# Designing a nanobody against a bacterial toxin

The target is a bacterial toxin: MPIYKFTAKAQQDLTRIIHYTVEMWGQVQATTYIDGLESRAESLAQTPKIAKPCPDIYTGLRCFPYENHLLYFMEAPHGITIVRVLHEGMNPALHLEDAQNYKSKG

The starting nanobody, numbered sequentially along its chain: QVQLVESGGGLVQAGGSLRLSCAASGSISIIRYTGWYRQAPGKQRDFLAVISRDGSTEYADSVKGRFTISRDNAKNTAYLQMNSLKVEDTAVYYCAASYFGSILWAYWGQGTQVTVSS

The predicted pose of the binder on its target:
Amino acid sequence: MPIYKFTAKAQQDLTRIIHYTVEMWGQVQATTYIDGLESRAESLAQTPKIAKPCPDIYTGLRCFPYENHLLYFMEAPHGITIVRVLHEGMNPALHLEDAQNYKSKG
Amino acid sequence: QVQLVESGGGLVQAGGSLRLSCAASGSISIIRYTGWYRQAPGKQRDFLAVISRDGSTEYADSVKGRFTISRDNAKNTAYLQMNSLKVEDTAVYYCAASYFGSILWAYWGQGTQVTVSS
């Protein structure tokens, strides 16, 4: 059964988002964000091709919207690996150089 | 922020039993998973058991049938019941907590020593 995983950088992205959500809107909103993200990630692991390719950033990268963020991920033998979670207003080229470094290493 | 505090470690004879506790405080409603790990001197930290918010559990093969993870939601505490202890179970035991099922441990306790003597 395909599964999702996070890179260390994606983990950092999500930890910031979750802690900010708790601080600004409380634990109920953070719980809602976490539950929805997990459901979306499970769906993407099953059917990764529903996400749009982002080849102008890096070959093999896909992105999918979730709340005010975009999930950036790569297909992998286990399902998918989410490499970044960035706010939808960010310039992805400026923030995805670290994802390129992770892919080139492994 | 979430804080995790382990307790219940100590010295026990082989064949004995011990129950570890992991008390959580702070923003605990964001926690989906609580797990137990151990680290023997000179070794890497080994997975032992995990329990989800819905009560589902999973165990490392090395401890299946001897260890049981459980939780008390009213006390915000997870437990590791360890039976039939062996000298090779000697280690520092850590609890961990995560908000995702992909084994993304965001919080760790400071650990509690378990020593099993023959």

All structures and all shifts in binding described here are computed, and none has been checked by measurement.

## Variant 1

The starting binder has no reliably modelled position on the target, so its contacts are unknown. What happens with Ile28 to Val and Ser29 to Leu in CDR1, plus Phe100 to Leu in CDR3?

Computed binding goes up, making this the current lead. The backbones of Val28 and Leu29 hydrogen-bond to the target's Gln27, and Leu29 packs against its Gln27, Val28 and Thr31. Leu100 meets the target's Phe6, Leu14 and Glu38. Nonpolar packing by both loops may anchor the binder, though no single change can be credited.

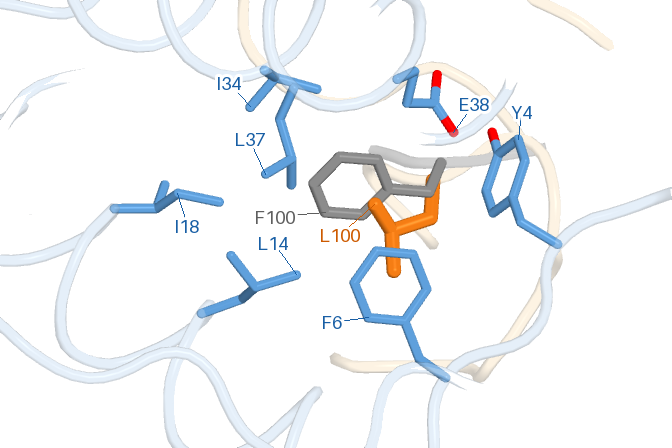
Phe100 to Leu near the target's Phe6, Leu14 and Glu38, with the old side chain gray, the new one orange and target residues blue. Throughout, dashed lines are the polar contacts of just the one model drawn; the discussion ignores those that don't recur across predictions.

## Variant 2

In CDR3, Leu100 and Leu104 both touch the target's Phe6, and Leu104 also packs and hydrogen-bonds with its Gln11. How do Leu100 to Tyr and Leu104 to Gln fare?

The predicted loss is large, and the binder no longer settles into a dependable position. Both changes bring polar groups to the target's Phe6, which probably prefers nonpolar neighbors.

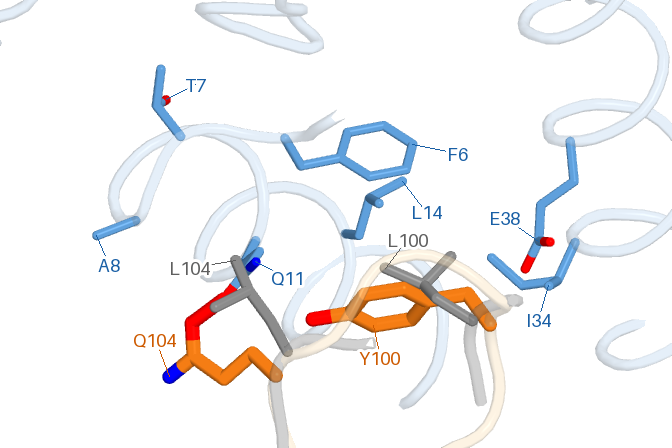
Leu100 to Tyr and Leu104 to Gln near the target's Phe6, Gln11 and Leu14.

## Variant 3

The binder's Leu29 touches the target's Gln27, Val28 and Thr31, Ser102 touches its Tyr4, and Leu104 its Phe6 and Gln11. What follows from Leu29 to Tyr, Ser102 to Gln and Leu104 to Met?

This variant is predicted to bind worse. Gln102 adds a backbone hydrogen bond to the target's Glu38, but Met104 and the binder's Val28 lose theirs, and Tyr29 and Ile30 leave the target's Thr31. These scattered losses may outweigh the new bond.

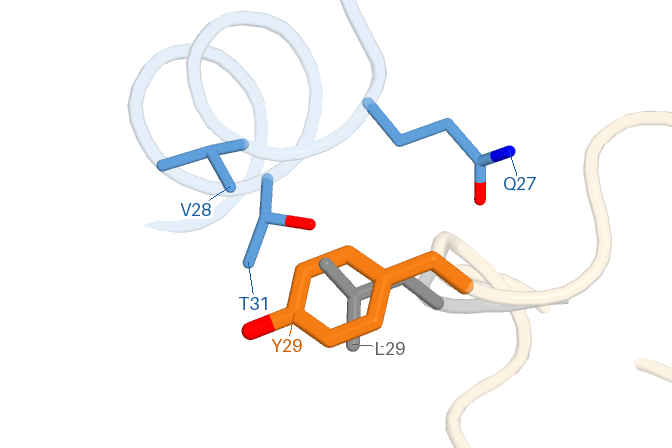
Leu29 to Tyr beside the target's Gln27, Val28 and Thr31.

## Variant 4

CDR3's Tyr99 packs against the target's Leu14, Thr15, Ile18 and Ile34 and hydrogen-bonds to its Gln11 and Thr15. Ser102 touches the target's Tyr4, and Tyr107 bonds to its His19. What about Tyr99 to Ile, Ser102 to Asn and Tyr107 to Pro?

Computed binding falls sharply, leaving no trustworthy arrangement. Removing two aromatic rings probably costs packing and hydrogen bonds, and proline may distort the loop.

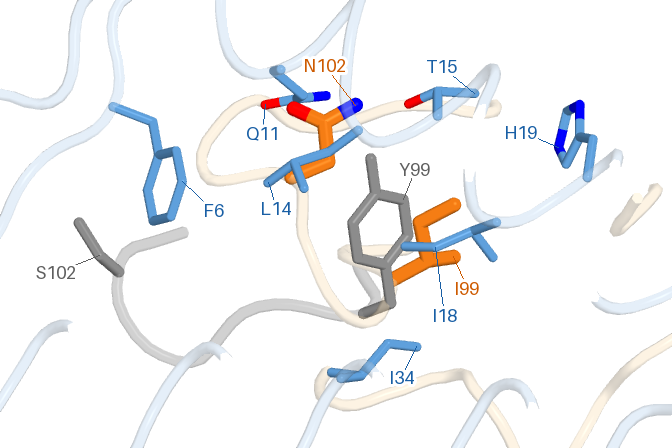
Tyr99 to Ile and Ser102 to Asn, laid onto the earlier design's pose near the target's Phe6, Thr15 and Ile18.

## Variant 5

The binder's Tyr99 lies against the target's helices, and Leu104 against its Phe6 and Gln11. How does pairing Tyr99 to Ile with Leu104 to Gln turn out?

The pair is predicted to be harmful, and the binder's placement becomes uncertain. Each change has appeared in another losing variant, suggesting that less nonpolar surface here is costly, although neither is isolated.

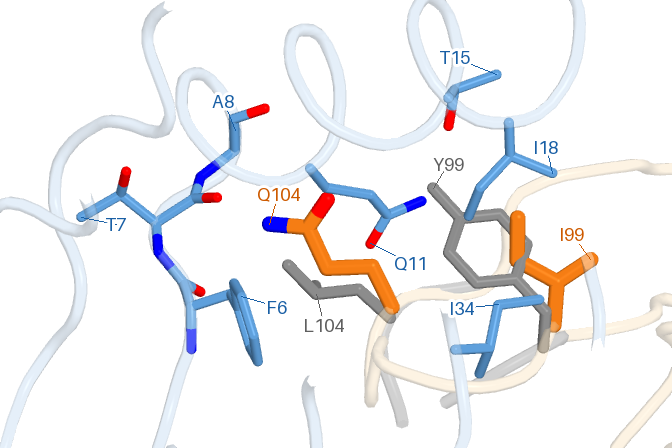
Tyr99 to Ile and Leu104 to Gln, laid onto the earlier design's pose near the target's Phe6, Gln11 and Ile18.

## Variant 6

In CDR1, Leu29 rests on the target's Gln27 and Arg32 forms a salt bridge with its Glu38, while CDR3's Tyr107 bonds to its His19. What do Leu29 to Gly, Arg32 to Lys and Tyr107 to Pro do?

They bring a large predicted loss, with no clear docking position. Lysine keeps the charge but has less reach, while glycine and proline probably give up packing and hydrogen bonding, respectively.

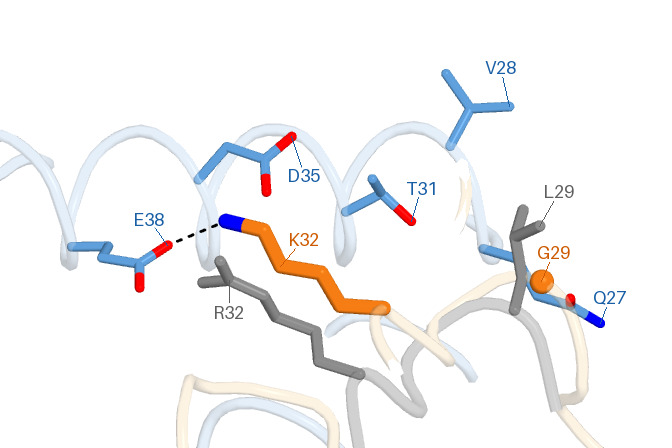
Leu29 to Gly and Arg32 to Lys near the target's Gln27, Thr31 and Glu38.

## Variant 7

CDR3's Gly101 makes a backbone hydrogen bond to the target's Glu38, and Ser102 touches its Tyr4. What comes of Gly101 to Arg and Ser102 to Ile?

The variant is predicted to bind far better and becomes the current lead. Arg101 keeps the backbone bond, adds packing and another hydrogen bond with the target's Glu38, and forms a salt bridge with its Glu42. Ile102 spans the target's Tyr4 and Phe6, its backbone bonding to Glu38. The binder's Trp105 gains a backbone bond to the target's Gln11, while Arg32 loses its bridge to Glu38. A positive charge seems to suit the acidic helix, and a nonpolar side chain the aromatic strand, but their shares cannot be separated.

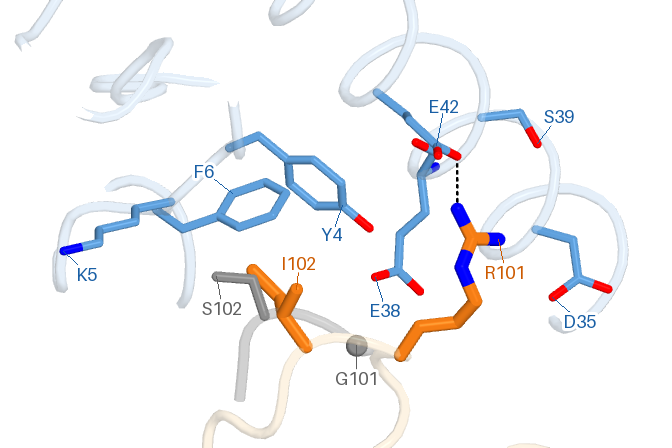
Gly101 to Arg and Ser102 to Ile near the target's Tyr4, Phe6, Glu38 and Glu42.

## Variant 8

CDR2's Glu58 has no lasting target contact, whereas Tyr99 touches the target's Leu14, Thr15, Ile18 and Ile34. How does the current lead respond to Glu58 to Asp and Tyr99 to Ile?

Computed binding drops steeply. Asp58 remains out of contact, Ile99 reaches only the target's Ile18, and Trp105 loses its backbone bond. Isoleucine is probably too short to cover the surface that the ring spans.

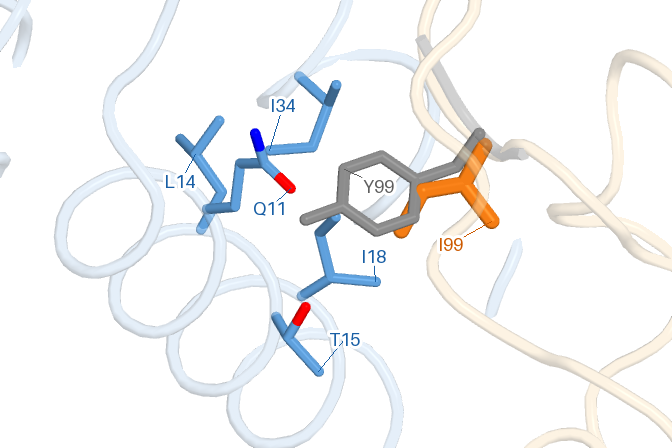
Tyr99 to Ile among the target's Leu14, Thr15, Ile18 and Ile34.

## Variant 9

The binder's Ser27 touches the target's Val22 and Gln27, Leu29 touches its Gln27, and Tyr107 packs and bonds with its His19. What results from Ser27 to Phe, Leu29 to Asn and Tyr107 to Glu?

A large loss is predicted. Phe27 and Asn29 keep the old contacts, but Glu107 retains only the hydrogen bond, and Tyr99 slips from the target's Leu14. Weaker packing may be responsible, despite a new salt bridge from Arg101 to the target's Glu38.

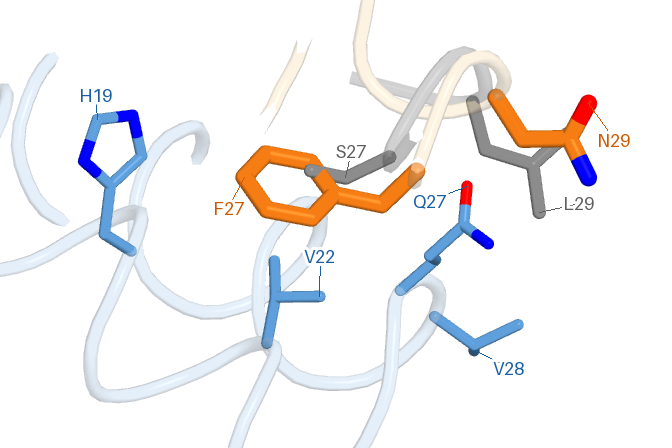
Ser27 to Phe and Leu29 to Asn near the target's Val22 and Gln27.

## Variant 10

In CDR3, Ile102 covers the target's Tyr4 and Phe6, while Ala106 only grazes its Gln11 and Thr15. Where do Ile102 to Met and Ala106 to Thr take the design?

It is predicted to bind much worse. Thr106 stays peripheral and Met102 still meets both rings, but the backbones at 101 and 102 lose their bonds to the target's Glu38. Branched isoleucine may hold the loop in shape better than flexible methionine.

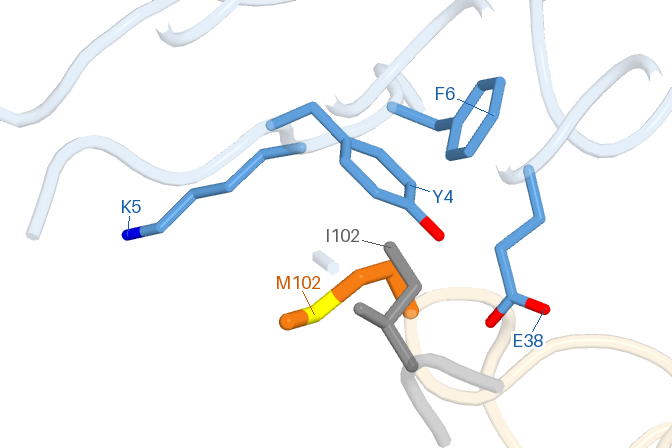
Ile102 to Met beside the target's Tyr4, Phe6 and Glu38.

## Variant 11

The binder's Val28 and Leu29 bond through their backbones to the target's Gln27, and Leu104 packs against its Phe6 and Gln11. What is the effect of Val28 to Leu, Leu29 to Val and Leu104 to Ala?

Computed binding goes down. Leu28 keeps its bond, but Val29 trades the target's Gln27 for Ile18, and Ala104 makes only a backbone bond to its Gln11. Arg101's salt bridge moves from the target's Glu42 to Glu38. The shorter side chains probably fit their sites less fully.

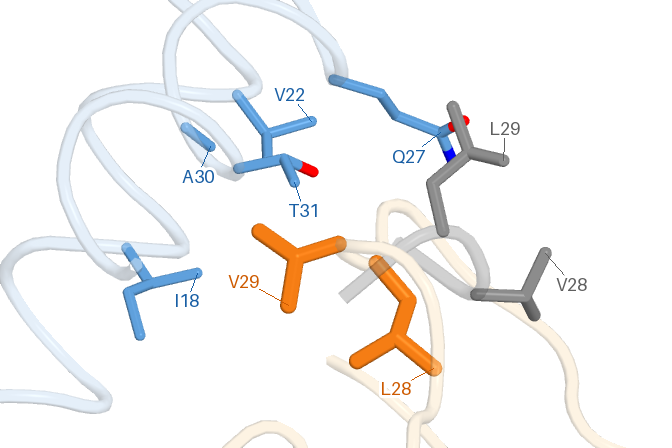
Val28 to Leu and Leu29 to Val near the target's Ile18 and Gln27, with the old binder laid onto the new pose.

## Variant 12

CDR1's Gly26 brushes the target's Gln27, and Ile102 sits on its Tyr4 and Phe6. How do Gly26 to Val and Ile102 to Val compare?

They are predicted to be very harmful. Val26 makes no stable contact, Val102 misses the target's Phe6, and the binder's Val28 and Trp105 lose backbone bonds. Valine may be too short at 102, and CDR1 may need glycine's flexibility.

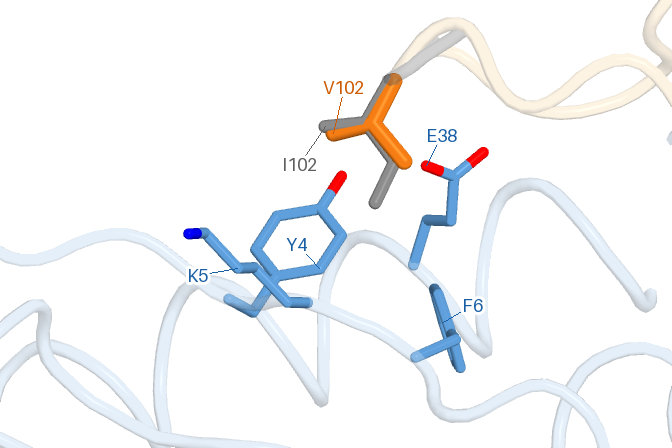
Ile102 to Val beside the target's Tyr4, Phe6 and Glu38.

## Variant 13

The binder's Gly26 lies at the edge of the target's Gln27, and Ile102 contacts its Tyr4, Phe6 and Glu38. What happens with Gly26 to Leu and Ile102 to Gln?

The result is a large predicted loss. Gln102 packs on the target's Tyr4 and bonds to that residue's backbone, but leaves Phe6 and Glu38. Leu26 finds no steady partner, and the binder's Val28 and Leu29 lose their backbone bonds. Again, replacing the glycine may disturb CDR1.

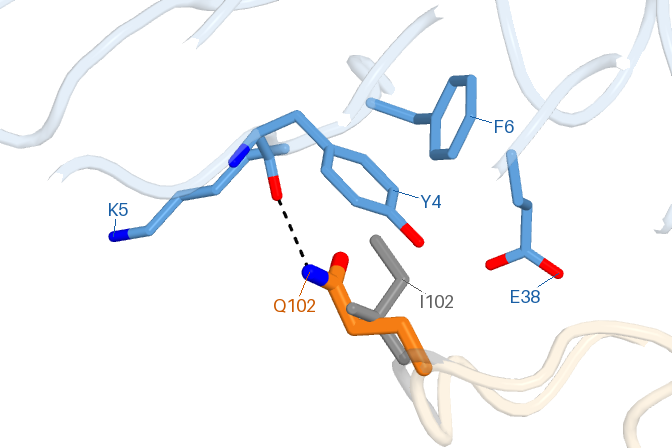
Ile102 to Gln beside the target's Tyr4, Phe6 and Glu38.

## Variant 14

The binder's Tyr99 covers the target's Leu14, Ile18 and Ile34, while Arg101 engages its Glu38 and Glu42. What if Tyr99 to Arg and Arg101 to Phe exchange ring and charge?

Computed binding plunges, and no convincing complex emerges. The likely reason is a double mismatch: a charge faces nonpolar residues, and a nonpolar ring faces acids.

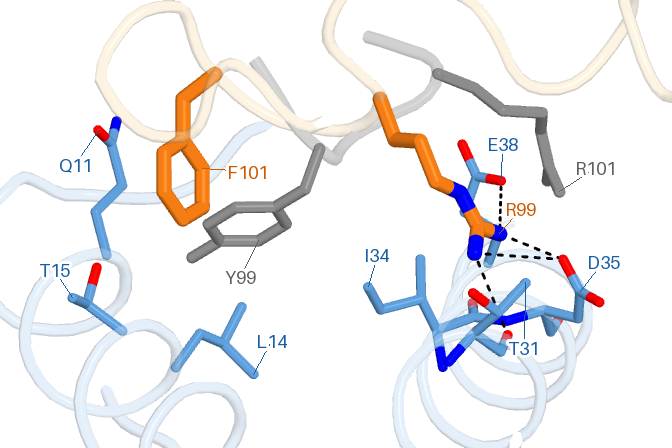
Tyr99 to Arg and Arg101 to Phe near the target's Leu14, Ile34 and Glu38.

## Variant 15

The binder's Ser27 touches the target's Val22 and Gln27, and Tyr99 packs and bonds with its Thr15. How do Ser27 to Thr and Tyr99 to Arg fare?

The variant is predicted to bind far worse, with its position unresolved. Threonine is the milder change, so a charge on the largely nonpolar surface under position 99 is the likelier cause.

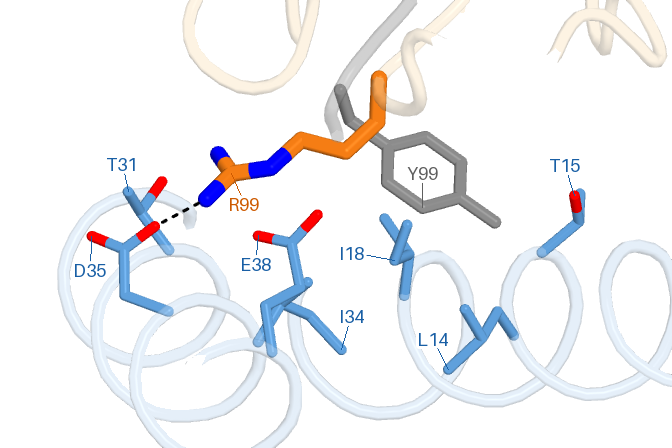
Tyr99 to Arg near the target's Leu14, Ile18 and Ile34.

## Variant 16

CDR2's Asp54 has no persistent target contact, while Tyr99 both packs against the target's helices and hydrogen-bonds to its Thr15. What do Asp54 to Glu and Tyr99 to Phe bring?

They bring a predicted gain, and this becomes the current lead. Glu54 stays out of contact. Phe99 gives up the hydrogen bonds but keeps the target's Leu14, Thr15, Ile18 and Ile34, while the binder's Ile30 leaves the target's Thr31. The ring seems to matter more than the hydroxyl, although the contacts alone do not explain the gain.

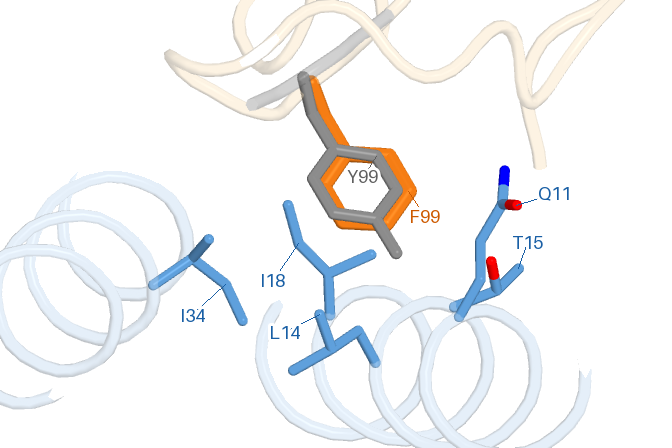
Tyr99 to Phe among the target's Leu14, Thr15, Ile18 and Ile34.

## Variant 17

The binder's Leu29 rests on the target's Gln27, and Ile102 on its Tyr4 and Phe6. What follows from Leu29 to Phe and Ile102 to Phe?

Computed binding falls greatly, and the binder has no reliable placement. Both sites remain nonpolar, so the rings may simply be too bulky.

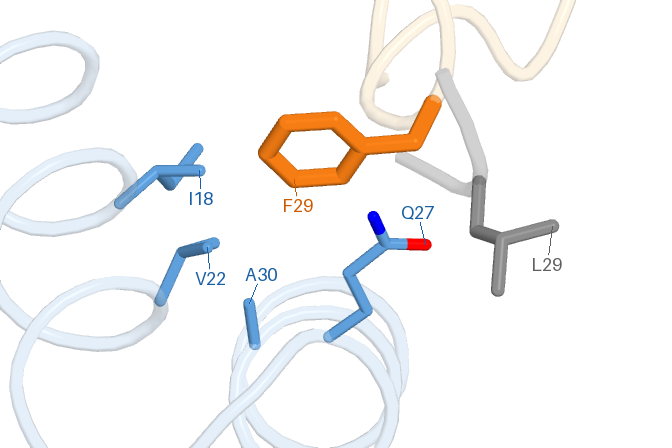
Leu29 to Phe near the target's Ile18, Val22 and Gln27.

## What this target wants

The best design is variant 16, which includes the changes of variants 1 and 7: QVQLVESGGGLVQAGGSLRLSCAASGSVLIIRYTGWYRQAPGKQRDFLAVISREGSTEYADSVKGRFTISRDNAKNTAYLQMNSLKVEDTAVYYCAASFLRIILWAYWGQGTQVTVSS

It is predicted to bind far better than the start, with a confidently modelled interface.

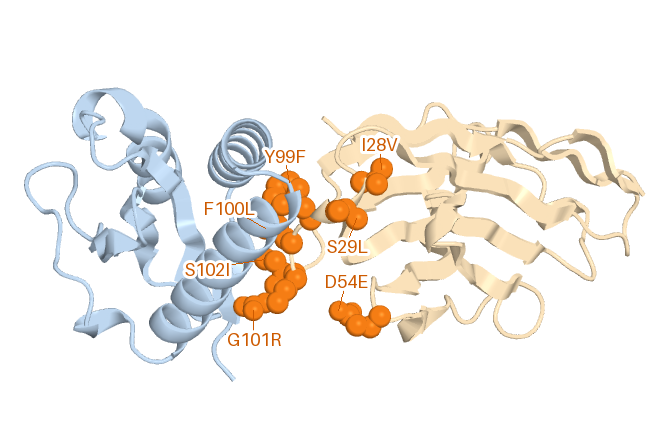
The final complex, with the target pale blue, the binder pale orange and side chains that differ from the start as orange spheres.

The predictions favor a largely nonpolar CDR3. Position 99 wants an aromatic ring over the target's Leu14, Thr15, Ile18 and Ile34. Leu100, Ile102 and Leu104 gather around the target's Phe6, with Ile102 also reaching its Tyr4. Positive charge belongs by the acidic helix, where Arg101 forms salt bridges with the target's Asp35 and Glu42, and Arg32 with its Asp35. At the margins, Tyr107 meets the target's His19, and the backbones of the binder's Val28 and Leu29 hold the target's Gln27.

Since every variant combines changes, the cautions are inferences. The predictions disfavor isoleucine or arginine at 99, polar side chains at 100 and 104, shortening 104, and replacing Gly26, Leu29, Ile102 or Tyr107. At 102 especially, shape appears to count as much as nonpolar character.